# Reading a Binder Interface: A Phage Tail Assembly Protein

A cysteine sits on one strand of our target, a phage tail assembly protein from Enterobacteriaceae, offering its small, sulfur-bearing side chain as a packing surface. We follow an 80-residue minibinder designed against the site around it.

Target sequence: MTYPAEVKVITLYTAIKDQQGNELTCLSMREPKVFDRLKFSYLTCSEDEKDLIMIADLCGQDVDVLKGLTIADYKQLEDQFVVFMVPPQKRAALLKKMGYQKEKSSGQ

Starting binder: GLSDTINIQKVDKKKGIFYNLMMYKEGDNYRLWHIVADLKEPDPEGEIIEEKIITEKEAKKLLEIAKKLGLSVSLVNYIQ

In silico complex, binder last:
Amino acid sequence: MTYPAEVKVITLYTAIKDQQGNELTCLSMREPKVFDRLKFSYLTCSEDEKDLIMIADLCGQDVDVLKGLTIADYKQLEDQFVVFMVPPQKRAALLKKMGYQKEKSSGQ
Amino acid sequence: GLSDTINIQKVDKKKGIFYNLMMYKEGDNYRLWHIVADLKEPDPEGEIIEEKIITEKEAKKLLEIAKKLGLSVSLVNYIQ
Repeated sequence: MTYPAEVKVITLYTAIKDQQGNELTCLSMREPKVFDRLKFSYLTCSEDEKDLIMIADLCGQDVDVLKGLTIADYKQLEDQFVVFMVPPQKRAALLKKMGYQKEKSSGQ
Repeated sequence: GLSDTINIQKVDKKKGIFYNLMMYKEGDNYRLWHIVADLKEPDPEGEIIEEKIITEKEAKKLLEIAKKLGLSVSLVNYIQ
């Protein structure tokens, strides 16, 4: 069995502004591939800056847009980045451990 | 040239649906992901409902349409 590459949609706690000044309330993050890590391997900036640049690229957003995130929202992106580092079949358990539990509504 | 990644998105607040066109450069062309997510889910996941290779000309056309419609557009470059 194989698992296709994933995209995760992250709902922000606090809306930010895009490059045009429009409201952003959601971001999408694509699963990183080896190529994605290699494209930033030449950078000599701090580890924190490298992480921000890579996460921004995976979200298809300019770094300056993501600098507008609250720390709580940036942590959502960092946590999802970590989730993508484990095998697909372990991701649901890791999300639960991190407090991002998927819940089914019971009843209406 | 045209950016390495072109990201277009919209939230339909009434329907609770997230729409996203993510186009990232592969050689001379772009790989287009058409992503949809139901925001009414407590932990929404993006579904790639279409994936295809498009030309730079096609990507420019989609970008211009997105700008005219006032959608959220982000342009990302890897090389400084």

All structures here are predicted, and every binding outcome is computed from their interfaces rather than measured.

At the start, binder Phe18 and Leu39 rest against that cysteine, target Cys26. Binder strand 3 covers target Val7 and Val9, while strand 6 runs past target Asp18 to Gln20 and the loop holding target Gly60 and Gln61.

Each step makes script-chosen mutations in the parent, meaning the best binder so far. Residues belong to the binder unless marked as the target's.

## 1. Position 42

Changing proline 42 to methionine basically leaves predicted binding as it was. This loop residue trades contact with target Glu103 for contact with target Lys102, apparently an even exchange. The parent stays.

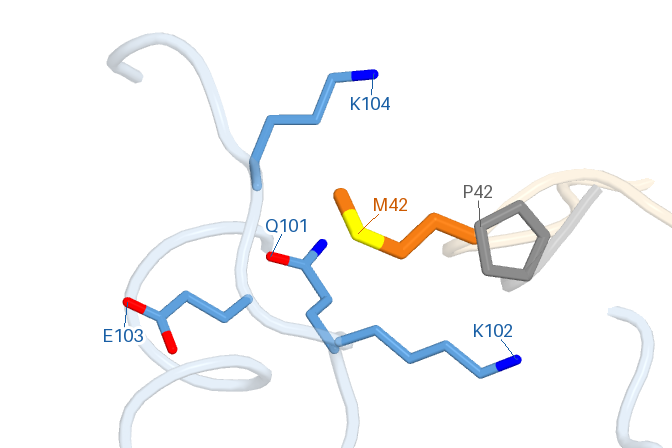
Proline 42 to methionine near target Lys102 and Glu103, with the old side chain gray, the new one orange and target residues blue. The close-ups each come from a single predicted structure, whose polar contacts are dashed; some don't hold up in repeat predictions, and the text doesn't count them.

## 2. Position 71

Mutating leucine 71 to threonine reduces predicted engagement relative to the parent. The loop leucine only grazes target Gln20 and Asn22, and threonine grazes just the latter. Yet the binder shifts, losing hydrogen bonds from Asn7 to target Gly60 and from Ser72 to target Asp18. Leucine may help position these other residues, and it stays.

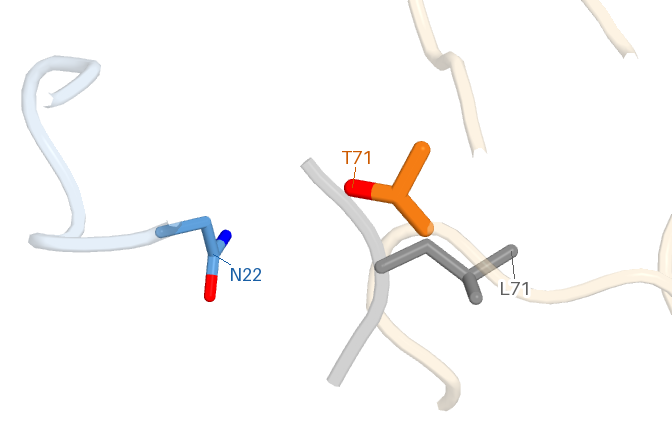
Leucine 71 to threonine beside target Asn22.

## 3. Position 43

The aspartate 43 to isoleucine variant is predicted to bind about as well as the parent. On strand 4, a salt bridge to target Lys8 gives way to packing against target Tyr100 and Gln101. Hydrogen bonds to target Gly60 and Gln61 vanish elsewhere, so gains and losses may cancel. The mutation is not kept.

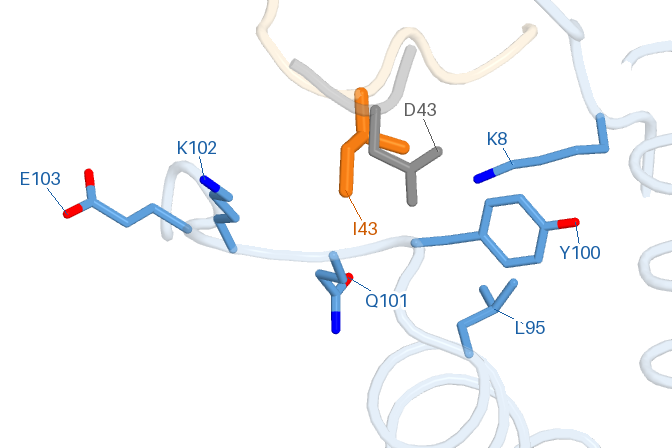
Aspartate 43 to isoleucine near target Lys8, Tyr100 and Gln101.

## 4. Positions 45 and 73

With glutamate 45 to tyrosine and valine 73 to serine, the binder's modelled grip is about the same. Position 45, on strand 4, surrenders a salt bridge to target Lys102 and lies against target Glu6 and Lys8. Position 73, on strand 6, loses its backbone hydrogen bond to target Gln20. We cannot separate the two effects, and neither mutation is kept.

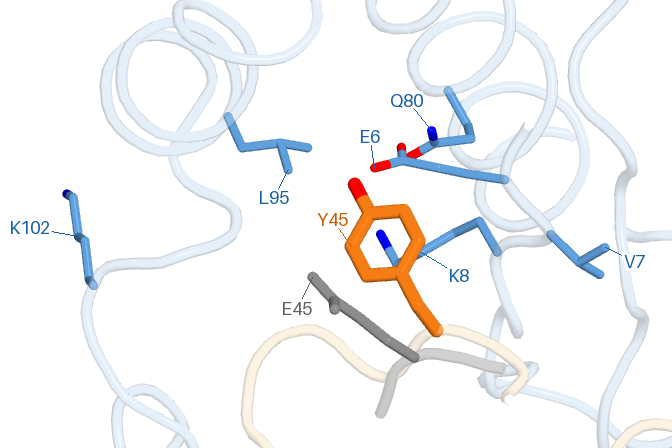
Glutamate 45 to tyrosine near target Glu6, Lys8 and Lys102.

## 5. Position 11

The predicted grip of the valine 11 to tyrosine variant loosens. Valine on strand 1 merely brushes target Thr25 and Cys26, and the larger ring finds no new partner. Meanwhile Lys13 loses its salt bridge to target Glu23, perhaps because the bulk disturbs the neighbouring loop. Valine remains.

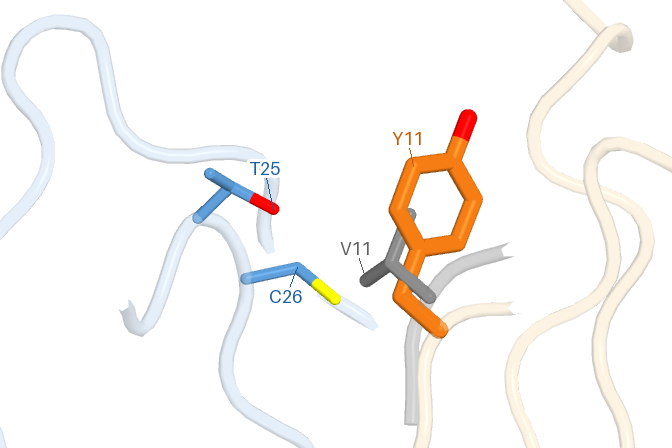
Valine 11 to tyrosine beside target Thr25 and Cys26.

## 6. Position 44

Changing proline 44 to glutamine boosts predicted binding. Proline on strand 4 hardly meets the target, whereas glutamine makes a backbone-to-backbone hydrogen bond with target Val9 and another hydrogen bond to target Thr11.

Proline lacks the amide hydrogen that strands use to pair. Restoring it, together with a long polar side chain, plausibly explains the gain despite some lost packing elsewhere. This variant becomes the parent.

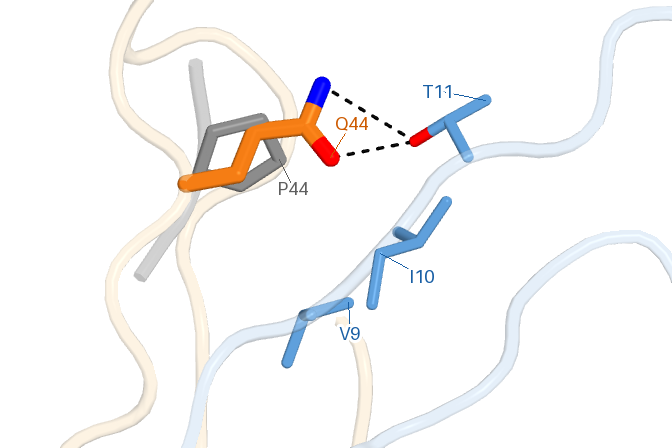
Proline 44 to glutamine alongside target Val9, Ile10 and Thr11.

## 7. Positions 18 and 39

Together, phenylalanine 18 to tyrosine and leucine 39 to methionine greatly reduce predicted engagement. Both positions, on strand 2 and in a loop respectively, still touch target Cys26, and tyrosine adds hydrogen bonds to target Ser28. However, Gln44 loses its backbone pairing with target Val9, and Val11 leaves target Cys26. The pair is dropped.

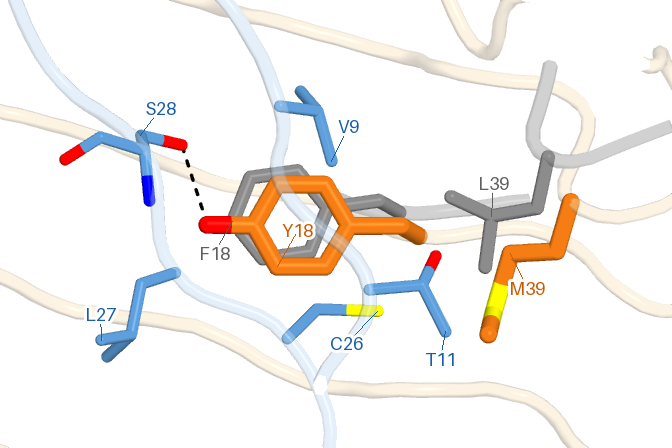
Phenylalanine 18 to tyrosine and leucine 39 to methionine around target Val9, Cys26 and Ser28.

## 8. Position 18

On its own, phenylalanine 18 to tyrosine gives a weaker predicted binder than the parent. The ring retains its packing against target Val9, Cys26 and Ser28 and gains hydrogen bonds to that serine, but Asn7 loses its bond to the target Cys59 backbone.

Accommodating a hydroxyl here may cost more than its bonds repay. The larger loss in step 7 suggests that Met39 adds harm, at least alongside tyrosine. Phenylalanine stays.

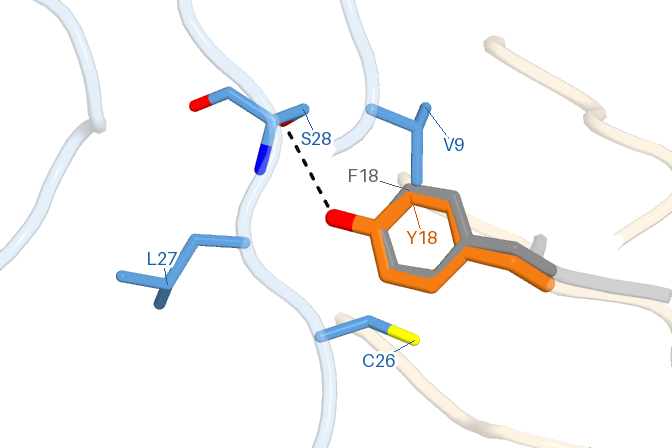
Phenylalanine 18 to tyrosine near target Val9, Cys26 and Ser28.

## 9. Positions 7 and 73

With asparagine 7 to glutamine and valine 73 to isoleucine, the binder is expected to grip worse. The longer amide on strand 1 still bonds to the backbone of target Cys59 and Gly60, while position 73 loses its bond to target Gln20. Packing also thins at target Leu24, Cys26 and Ser28. Neither mutation can be blamed alone, and both are discarded.

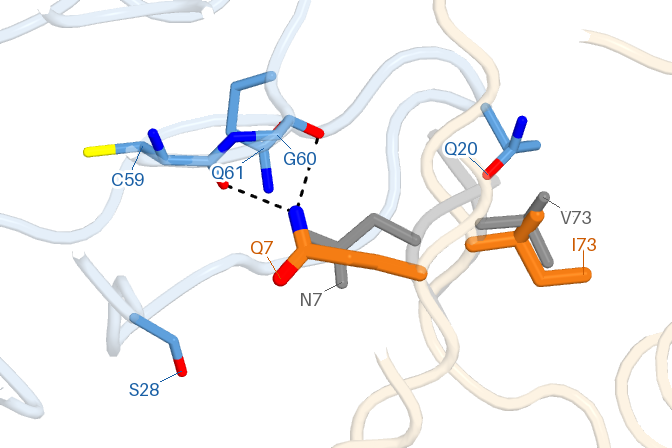
Asparagine 7 to glutamine and valine 73 to isoleucine, with target Gln20, Cys59 and Gly60.

## 10. Position 45

The computed grip of the glutamate 45 to tyrosine variant neither tightens nor loosens. In this parent, glutamate lies near the like-charged target Glu6. Tyrosine removes that pairing and leans on target Glu6 and Lys8, so the repulsion is probably a minor cost. The parent is unchanged.

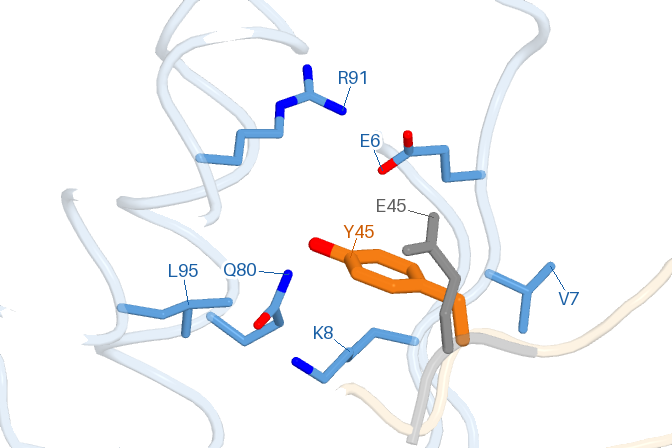
Glutamate 45 to tyrosine beside target Glu6, Val7 and Lys8.

## 11. Position 16

Changing glycine 16 to lysine leaves predicted binding essentially where it was. Neither residue at this strand 2 position makes lasting contact with the target, which likely explains the indifference. Glycine stays.

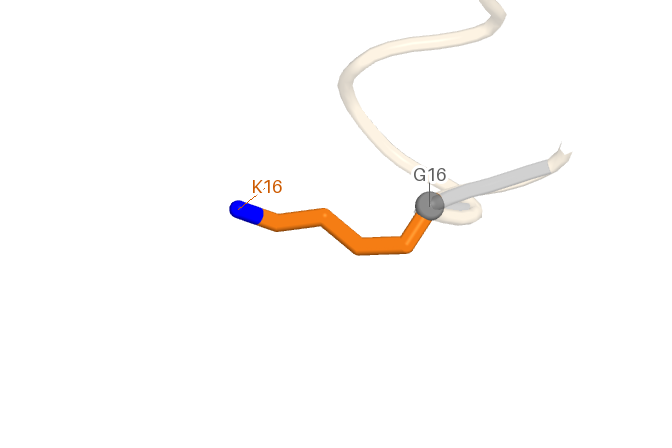
Glycine 16 to lysine, with no target residue near enough to draw.

## 12. Positions 39 and 45

Combining leucine 39 to proline with glutamate 45 to lysine lowers predicted engagement. Proline still meets target Cys26, and lysine rests against target Glu6, replacing a like charge. Elsewhere, Val11 loses target Cys26 and Lys13 loses its salt bridge to target Glu23. Proline might constrain the loop awkwardly, but its effect is not isolated. Neither mutation goes forward.

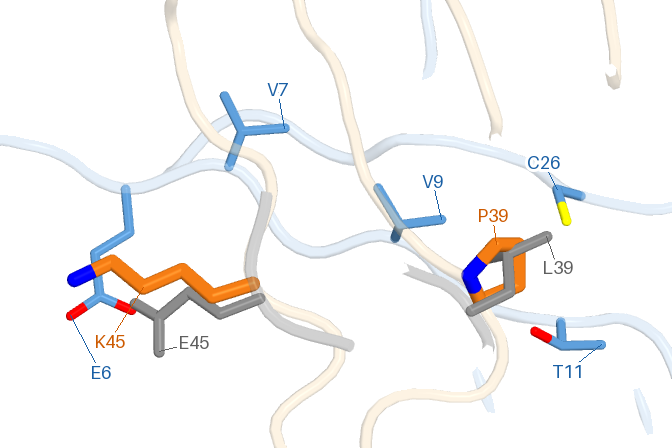
Leucine 39 to proline and glutamate 45 to lysine, with target Glu6 and Cys26.

## 13. Positions 11 and 35

The variant carrying valine 11 to isoleucine and isoleucine 35 to tyrosine is a far weaker predicted binder. Position 11 still contacts target Cys26, and position 35 on strand 3 still covers target Val7. Yet Asn7 loses its bonds to target Cys59 and Gly60. The added bulk may unseat the sheet, and the parent stands.

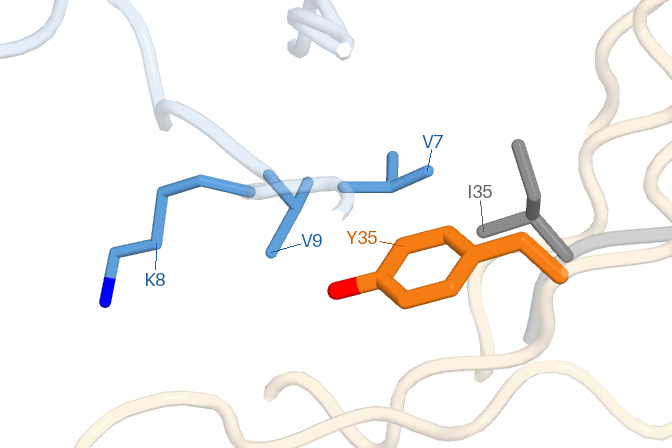
Isoleucine 35 to tyrosine near target Val7, Lys8 and Val9.

## 14. Positions 47 and 73

With glutamate 47 to lysine and valine 73 to isoleucine, the binder is predicted to grip far better. Local contacts do not explain why: position 47 on strand 5 has no stable target partner before or after, and position 73 retains its backbone bond to target Gln20.

The gains lie on strand 2, where Met22 settles against target Arg30 and Cys59 and Tyr24 hydrogen-bonds to that arginine. Ile73 also appears in the losing pair of step 9, so we credit only the combination. Both mutations enter the parent.

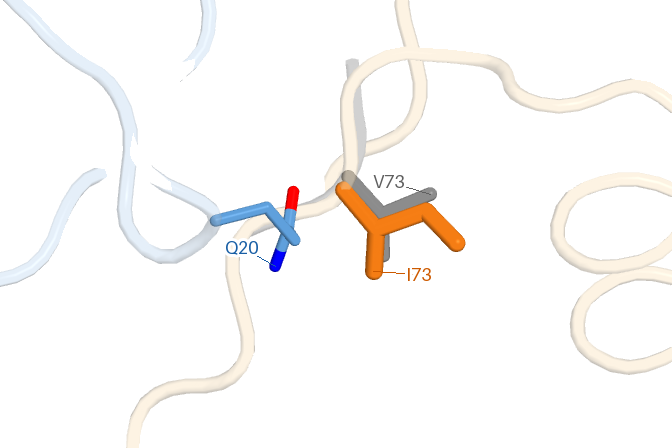
Valine 73 to isoleucine beside target Gln20.

## 15. Position 9

Changing glutamine 9 to histidine sharply cuts predicted binding. Both residues on strand 1 lie against target Leu24, but only glutamine hydrogen-bonds to the target Cys26 backbone. The stiffer ring probably cannot place a polar atom where the flexible amide does. Glutamine stays.

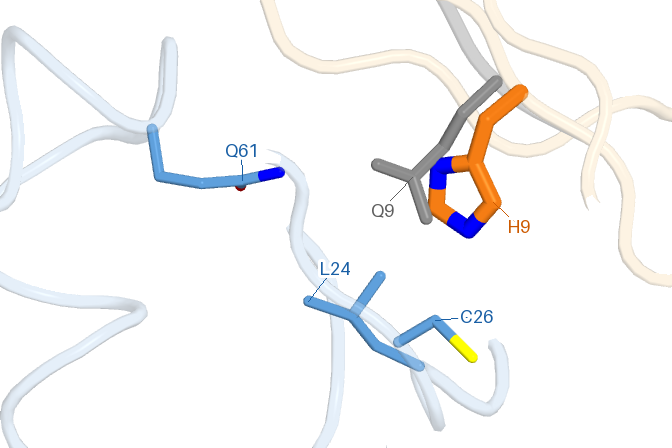
Glutamine 9 to histidine near target Leu24, Cys26 and Gln61.

## 16. Position 44

Mutating glutamine 44 to threonine reduces modelled engagement. Threonine preserves the backbone pairing with target Val9 and packs against it, but the bond to target Thr11 disappears, as does Met22's contact with target Arg30. Backbone pairing therefore seems only part of glutamine's value, and its reach may matter too. Glutamine is retained.

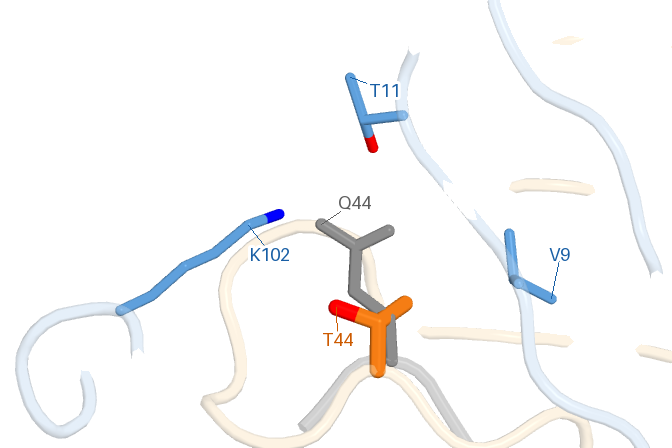
Glutamine 44 to threonine near target Val9 and Thr11.

## 17. Positions 5 and 37

With threonine 5 to leucine and alanine 37 to valine, the predicted grip loosens greatly. Leucine on strand 1 presses on target Gly60, which threonine only skims, while position 37 on strand 3 stays against target Val9. Asn7 and Tyr24 lose bonds to the backbone of target Cys59 and Gly60, respectively. Crowding from either mutation could be responsible, and both are dropped.

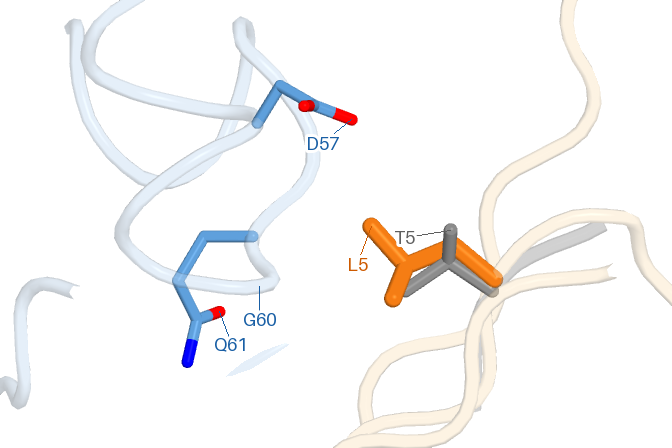
Threonine 5 to leucine near target Asp57, Gly60 and Gln61.

## 18. Position 43

Made in the current parent, aspartate 43 to isoleucine gives a stronger predicted binder. Aspartate here offers only a backbone hydrogen bond to target Lys8. Isoleucine nestles among target Lys8, Ile10, Gln80, Leu95 and Tyr100, and its backbone bonds to target Gln101, although Met22 loses some packing.

The same mutation is neutral in step 3. The mutations kept since then may let strand 4 reach this partly hydrophobic pocket, and there is now no salt bridge to sacrifice. Isoleucine is kept.

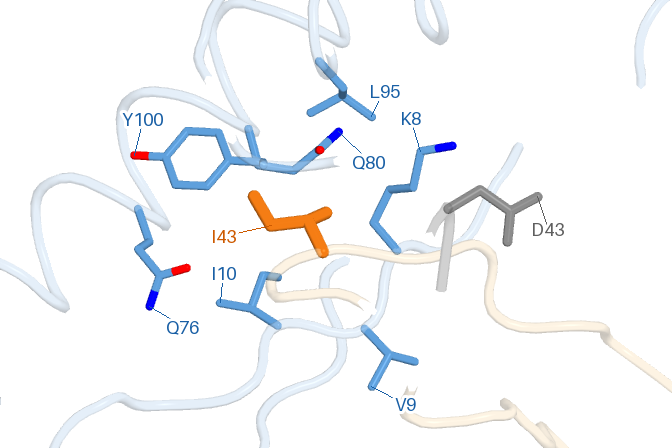
Aspartate 43 to isoleucine among target Lys8, Ile10, Gln80, Leu95 and Tyr100, with the old binder overlaid on the new pose.

## What this target wants

The best design overall carries Ile43, Gln44, Lys47 and Ile73. It is predicted to bind far better than the start, with a confidently modelled interface.

Final binder: GLSDTINIQKVDKKKGIFYNLMMYKEGDNYRLWHIVADLKEPIQEGKIIEEKIITEKEAKKLLEIAKKLGLSISLVNYIQ

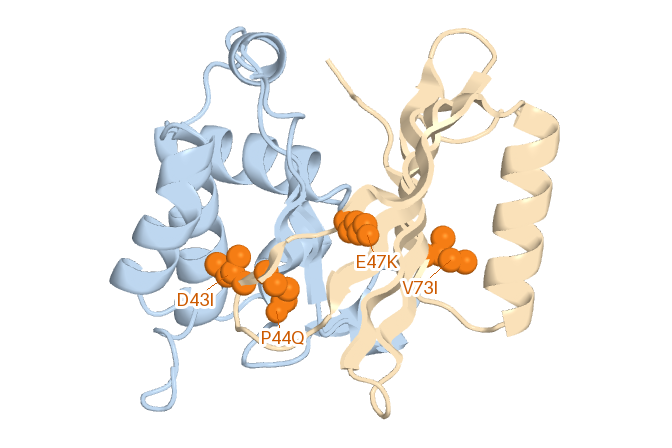
The whole final complex, with the target pale blue, the binder pale orange and side chains differing from the start as orange spheres.

The predictions favor a binder whose strand 4 pairs with the target backbone at Val9. Glutamine suits position 44 better than proline or threonine, and in the final setting position 43 prefers a branched hydrophobic side chain facing target Ile10, Leu95 and Tyr100. Lys47 and Ile73 are favored as a pair, while positions 16, 42 and 45 tolerate the single mutations tried.

Across the sheet, the models favor keeping Phe18 and Leu39 against target Cys26, Gln9's amide bonded to that cysteine's backbone, and Asn7 bonded to target Cys59 and Gly60. Nonpolar Ile35 and Ala37 cover target Val7 and Val9.

They argue against histidine at 9, tyrosine at 11 or 18, threonine at 71, and the paired enlargements tried on strands 1 and 3. Above all, they favor mutations that add contacts while keeping the hydrogen bonds to the target's backbone in place.